# Point mutations in a minibinder against a nuclear transport factor 2 family protein

The target is a nuclear transport factor 2 family protein from Pseudomonadota.

Target sequence: MTPNSAQAQTVKETLDSLIHAASSAHLEILETLYHNDMKIYMLAGSDQLHIMNKPDFIAHLKESMKDGNTPSTWANYHLVEADETYGHVIISRKVNLTGEEKIITLSIDFIFEDGRWQITREVIYT

Starting binder sequence: SLSPEERFDRLLEPLIEKMRSAGQTENFIKRFIRKMRRLFKELPDEEKEKVLSMNPLELVEYMAKSPEVFWMEYGPV

The two are predicted to dock like this:
């Protein structure tokens, strides 16, 4: 995979649009950008790994959208690399659960399938 | 004297106020309180006393490591 390639730019554009779709509660767009076999891994501290699959993640998003909150669109890209099939992004995001802004960092893996980039894996470092 | 559950509710009050000031919706806050109460109730008594001695920042950091609380603020990416 190559950083700053044309494919890397299209991965970044896809992730940017996903971030903005989340901010606007566009569930249909969000569902199309997550691969059916995707998993999200969260490492809680140094000793617990939590895993969520696509059905559970979509159910979680539906419940969260009833809250009416607007997630932050703040993003800091540390690495974007891709080839014609795979993409990898290291990114920081802001969360603000309790009124105290917190920066979290994720690694995100993509596959180009069905004419679009789709997320296959997220790893969230807390 | 207050029960551990009543003490926990009092500990949450400054946090709830901060969430409102930051623009969190009442639906989000209600869901957050429900999850926080559930997590506290399920703690062993020894851990309950540790939690009740925390300040609001410590409490958030401790509870946010739980998937139930973490996933509340985590949207797509």
């Amino acid at each position: 995979m190559t950083p700053n390639s044309a494919q890397a730019q299209t991965v970044k554009e896809t992730l940017d649009s996903l971030i903005h779709a989340a901010s606007s509660a566009h569930l249909e767009i969000l569902e199309t950008l997550y691969h059916n076999d995707m998993k999200i891994y969260m490492l809680a501290g140094s000793d617990q790994l939590h895993i969520m699959n696509k059905p559970d993640f979509i159910a979680h998003l539906k419940e969260s959208m009833k809250d009416g909150n607007t997630p932050s669109t703040w993003a800091n890209y540390h690495l974007v690399e891709a080839d014609e099939t795979y993409g990898h992004v290291i990114i920081s995001r802001k969360v603000n659960l309790t009124g105290e802004e917190k920066i979290i960092t994720l690694s995100i893996d993509f596959i180009f399938e069905d004419g679009r980039w789709q997320i296959t894996r997220e790893v969230i470092y807390t | 004297s207050l029960s551990p559950e009543e003490r926990f509710d009092r500990l949450l009050e400054p946090l709830i106020e901060k969430m409102r000031s930051a623009g969190q919706t009442e639906n989000f806050i209600k869901r957050f309180i429900r999850k926080m109460r559930r997590l506290f109730k399920e703690l062993p008594d020894e851990e309950k006393e540790k939690v009740l001695s925390m300040n609001p920042l410590e409490l958030v950091e401790y509870m946010a490591k739980s998937p139930e609380v973490f996933w509340m603020e985590y949207g797509p990416v």

All structures and outcomes described here are computed predictions, and none has been confirmed by experiment.

## Methionine in place of Glu73

Methionine in place of the binder's Glu73 is predicted to improve binding. In helix 5, the glutamate lies against target Val95 and Leu97, whereas methionine touches only Leu97. The gain plausibly comes from removing a charge from nonpolar surroundings. Binder helix 1 also adjusts: Met19 shifts from target Thr98 to Leu97, and Lys18 loses its salt bridge to target Glu100. This candidate becomes the working design.

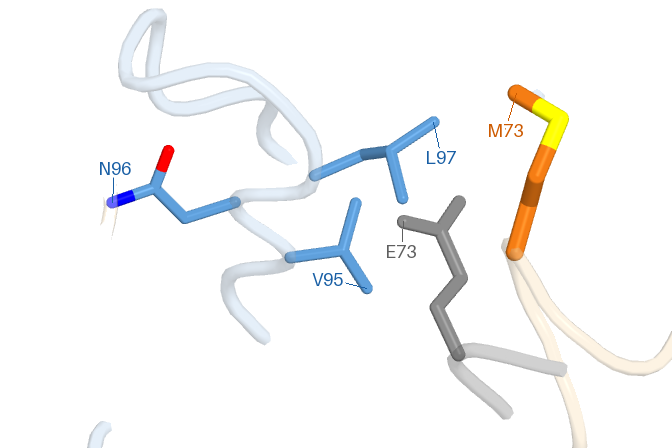
Methionine (orange) in place of binder Glu73 (gray), with target Val95, Asn96 and Leu97 in blue. These views use one predicted model apiece and draw its polar contacts as dashes; the text goes by what most predictions agree on, which may be fewer bonds.

## Arginine in place of Lys65

With arginine in place of the binder's Lys65, predicted affinity is maintained. Both residues hydrogen-bond from helix 4 to target His50 through the binder's backbone, which may explain why exchanging one basic side chain for another matters little. The working design keeps Lys65.

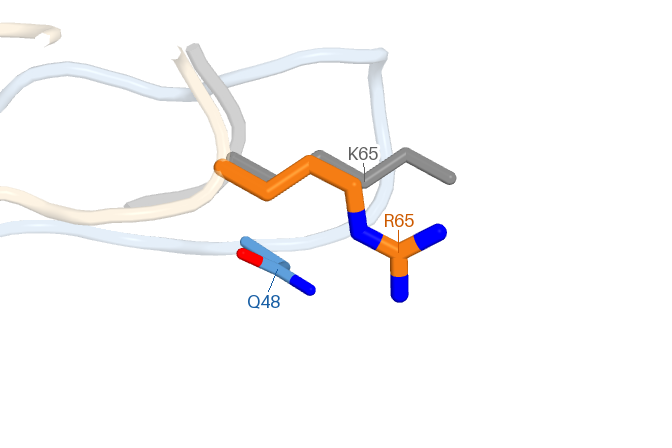
Arginine in place of binder Lys65, shown with target Gln48.

## Alanine in place of Phe70

Alanine in place of the binder's Phe70 greatly boosts predicted affinity. The phenyl ring in helix 5 rests against target Met42, Ala44, His50 and Thr126, while alanine only grazes Met42 and His50. Binder Tyr74, however, gains contact with target Met42. One interpretation is that the bulky ring prevents its neighbors from settling against the target's sheet, although the contacts alone do not account for so large an effect. Ala70 joins Met73 in the working design.

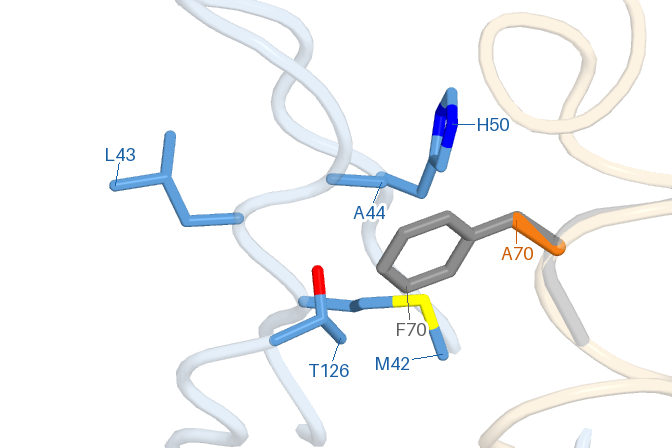
Alanine in place of binder Phe70, with target Met42, Ala44, His50 and Thr126.

## Isoleucine in place of Val60

When isoleucine is modeled in place of the binder's Val60, the complex is essentially unaffected. Valine in helix 4 just reaches target Leu97, and isoleucine makes similarly faint contact with target Thr98. The position seems too peripheral for an extra carbon to help, and Val60 stays.

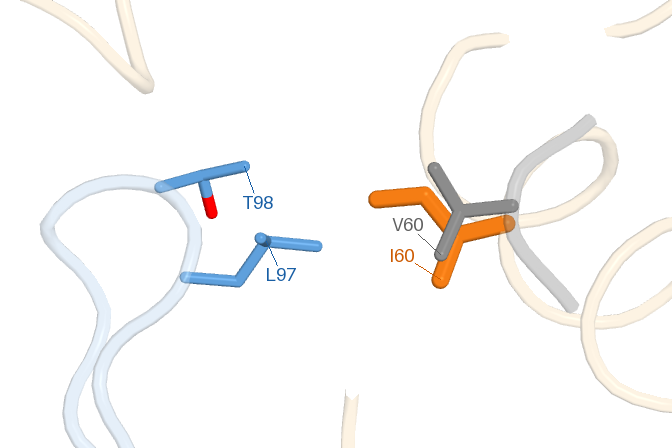
Isoleucine in place of binder Val60, near target Leu97 and Thr98.

## Isoleucine in place of Tyr74

Isoleucine in place of the binder's Tyr74 is predicted to weaken binding. From helix 5, tyrosine spans target Met42, Val95, Lys102, Ile104 and Thr126 and hydrogen-bonds to Lys102. Isoleucine picks up target Ile124 but loses Val95 and Lys102, and binder helix 1 shifts its contacts along the target's Leu97 to Gly99 loop. A short, branched side chain probably cannot cover this surface as a flat ring does. The working design retains Tyr74.

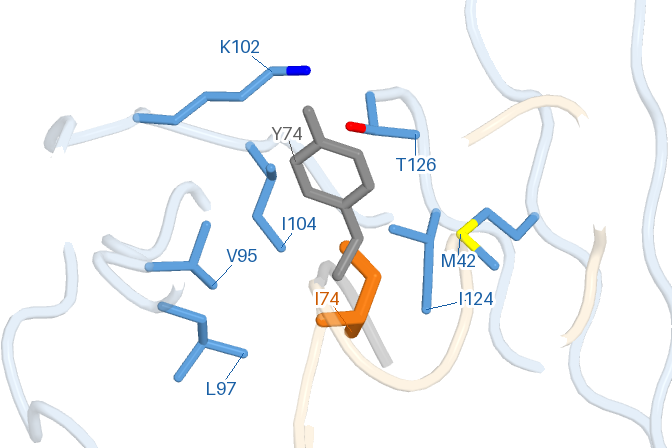
Isoleucine in place of binder Tyr74, with target Met42, Val95, Lys102, Ile104, Ile124 and Thr126.

## Glutamine in place of Val77

With glutamine in place of the binder's Val77, computed affinity stays about level. The C-terminal valine sits against target Ala22, Leu30 and Leu61, whereas glutamine lies on target Pro71, and binder Pro76 stops packing against target His60. Leaving a hydrophobic patch at no evident cost suggests that the last residue contributes little. The mutation is not carried forward.

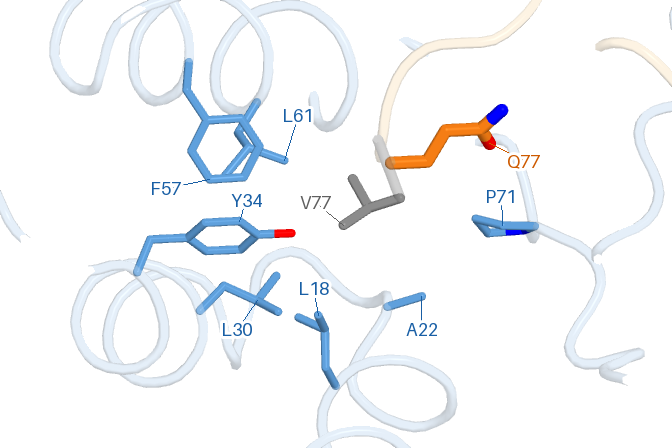
Glutamine in place of binder Val77, with target Ala22, Leu30, Leu61 and Pro71.

## Leucine in place of Val77

Leucine in place of the binder's Val77 spares predicted affinity. The terminal residue leaves valine's site for target Ile19, and its backbone forms a hydrogen bond to target Glu122. The tail appears to have alternative placements of similar worth. Val77 remains in the working design.

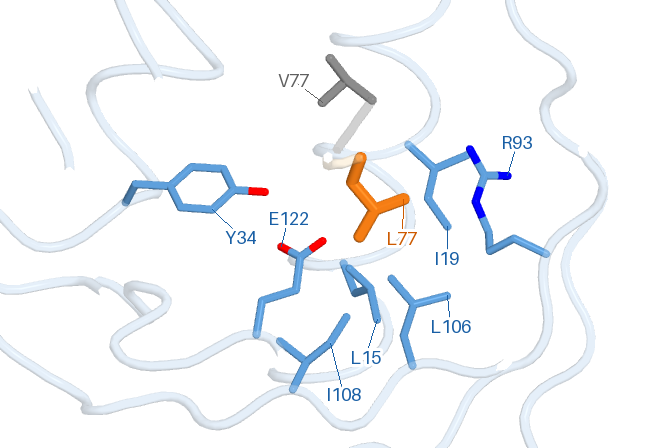
Leucine in place of binder Val77, with target residues including Ile19 and Glu122.

## Leucine in place of Lys18

When leucine is modeled in place of the binder's Lys18, the stability of the complex hardly changes. Either side chain reaches from helix 1 to target Thr98, so this contact evidently needs no charge. Among the shifts elsewhere, binder Trp71 gains a backbone hydrogen bond to target His60, while binder Asn27 loses its bond to target Lys66. Lys18 is kept.

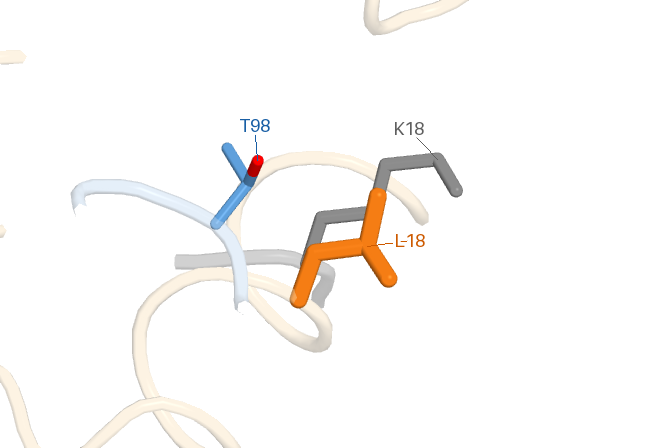
Leucine in place of binder Lys18, beside target Thr98.

## Tyrosine in place of Asn27

Tyrosine in place of the binder's Asn27 has no appreciable effect on predicted binding. Asparagine in helix 2 touches target Asp67 and hydrogen-bonds to the backbone of target Lys66. Tyrosine lies against both without that bond, and binder Thr25 loses a hydrogen bond to target Asn69. Added packing may offset the polar losses. The working design is unchanged.

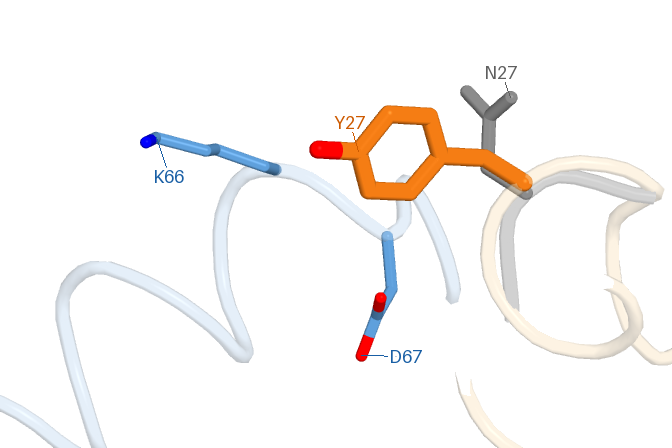
Tyrosine in place of binder Asn27, with target Lys66 and Asp67.

## Isoleucine in place of Val77

With isoleucine in place of the binder's Val77, expected affinity is maintained. Isoleucine keeps contact with target Ala22, trades target Leu30 and Leu61 for Leu18 and Tyr34, and bonds through its backbone to target Arg93 and Glu122. These new hydrogen bonds bring no net benefit, perhaps because a mobile chain end bonds to water just as readily. Valine stays.

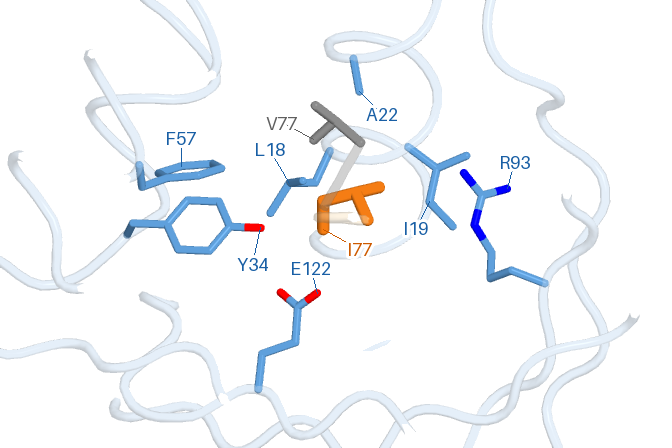
Isoleucine in place of binder Val77, with target Leu18, Ala22, Tyr34, Arg93 and Glu122.

## Leucine in place of Gln24

Leucine in place of the binder's Gln24 compromises predicted affinity. From the loop between helices 1 and 2, glutamine hydrogen-bonds to target Asn69 and to the backbone of target Asn96 and Leu97, bridging two loops. Leucine merely rests on Leu97. Binder helix 1 rearranges its contacts and regains the salt bridge from Lys18 to target Glu100, but this apparently cannot make up for the missing amide. The working design keeps Gln24.

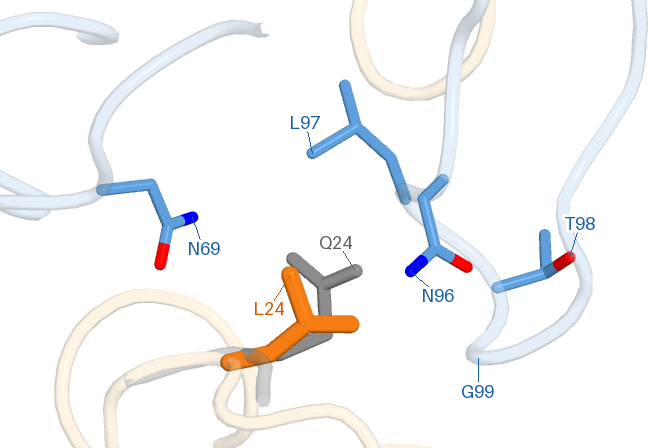
Leucine in place of binder Gln24, with target Asn69, Asn96 and Leu97.

## Arginine in place of Lys18

When arginine is modeled in place of the binder's Lys18, the complex is about as stable as before. Arginine preserves both the positive charge and the contact with target Thr98, and forms no salt bridge to target Glu100. Binder Gln24 exchanges its hydrogen bond to target Leu97 for a packing contact. This candidate is set aside.

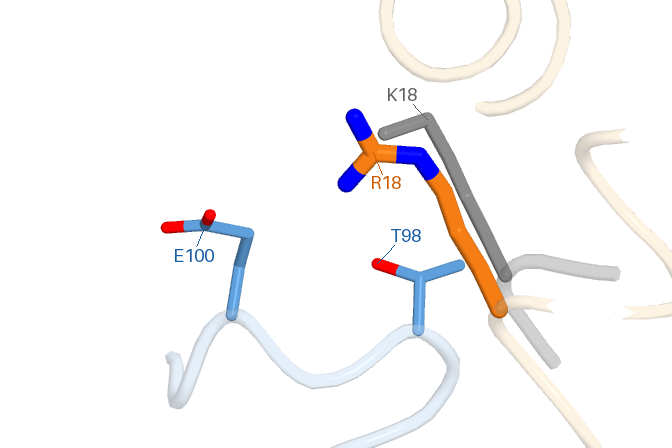
Arginine in place of binder Lys18, with target Thr98 and Glu100.

## Serine in place of Lys18

Serine in place of the binder's Lys18 leaves predicted binding much the same. Even this small polar residue touches target Thr98. Taken with leucine and arginine, it suggests that neither size nor charge matters much at this point on helix 1. Lysine is again retained.

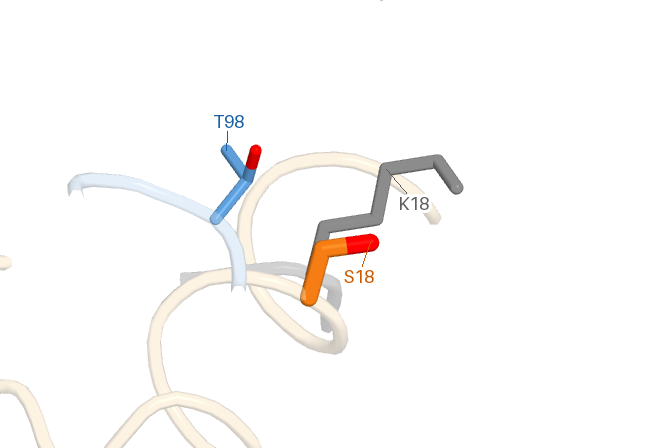
Serine in place of binder Lys18, next to target Thr98.

## Isoleucine in place of Trp71

With isoleucine in place of the binder's Trp71, predicted affinity worsens. The indole in helix 5 covers target Ile40, Met42, His50, Ile51 and Met52, a largely nonpolar stretch of sheet. Isoleucine keeps only Met42 and Met52 of these and adds target His60, while binder Pro76 shifts its packing from His60 to target Ile124. Reduced coverage of the sheet is the likely cause. Trp71 stays in the working design.

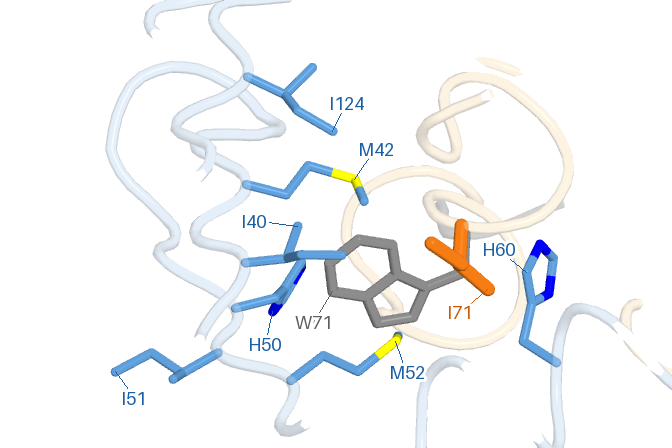
Isoleucine in place of binder Trp71, with target Ile40, Met42, His50, Ile51, Met52 and His60.

## Lysine in place of Phe28

Lysine in place of the binder's Phe28 spares computed affinity. Both residues extend from helix 2 to target Asp67, Asn69 and Leu97, a mixed surface that may suit lysine's aliphatic stem and charged tip as well as it suits a ring. Elsewhere, binder Lys18 leaves target Thr98 for a salt bridge with Glu100, and binder Asn27 loses its hydrogen bond to target Lys66. The mutation is not adopted.

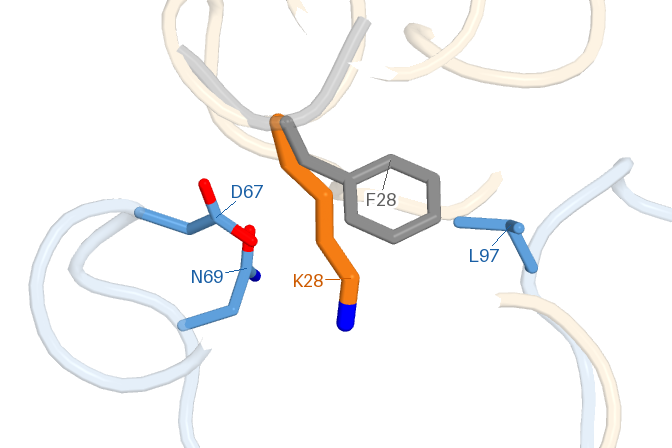
Lysine in place of binder Phe28, with target Asp67, Asn69 and Leu97.

## Phenylalanine in place of Tyr74

When phenylalanine is modeled in place of the binder's Tyr74, the complex is largely unaffected. The ring still covers target Met42, Val95, Lys102, Ile104 and Thr126, and only the hydrogen bond to Lys102 disappears. Set against the isoleucine result, this implies that the ring matters more than the hydroxyl. The working design keeps tyrosine.

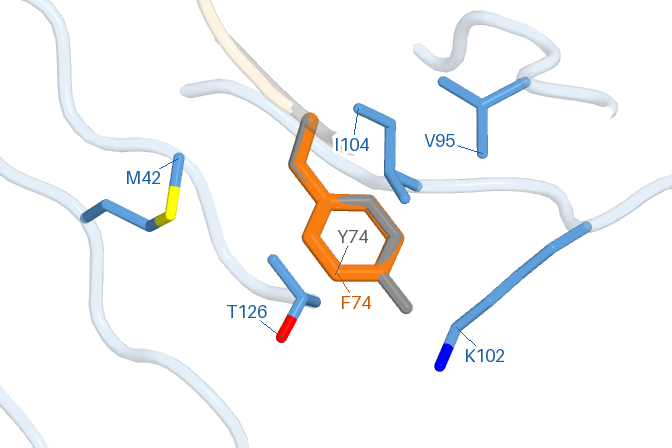
Phenylalanine in place of binder Tyr74, with target Met42, Val95, Lys102, Ile104 and Thr126.

## Final design and target preferences

The best design carries methionine in place of Glu73 and alanine in place of Phe70, and it is predicted to bind far better than the starting binder, with a confidently modeled interface.

Final binder sequence: SLSPEERFDRLLEPLIEKMRSAGQTENFIKRFIRKMRRLFKELPDEEKEKVLSMNPLELVEYMAKSPEVAWMMYGPV

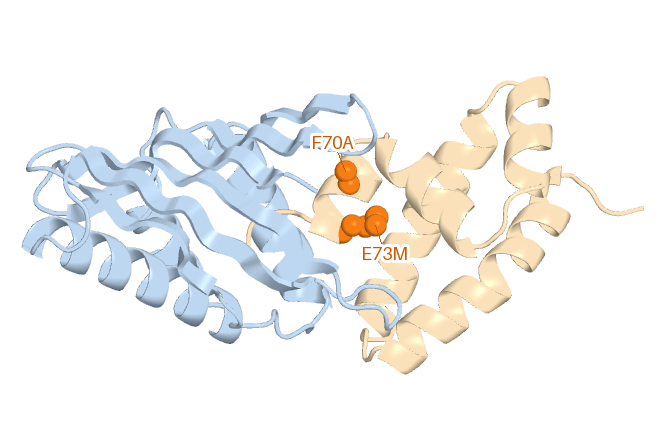
The whole final complex, with the target in pale blue, the binder in pale orange, and binder Ala70 and Met73 as orange spheres.

The predictions favor a binder that lays broad aromatic side chains on the target's sheet: tryptophan at position 71, and tyrosine or phenylalanine at 74. Beside them, they favor a small residue at binder position 70 and an uncharged, nonpolar one at 73, facing target Leu97. At the target's loops they favor hydrogen bonding, particularly from binder Gln24 to target Asn69, Asn96 and Leu97. Binder Thr25 and Arg31 add polar contacts around target Asp67, although neither is tested by mutation.

The choices to avoid, by these predictions, are phenylalanine at binder position 70, glutamate at 73, isoleucine at 71 or 74, and leucine at 24. Binder positions 18, 27, 28, 60, 65 and 77 tolerate the substitutions tried, but none of those offers a clear gain in predicted affinity.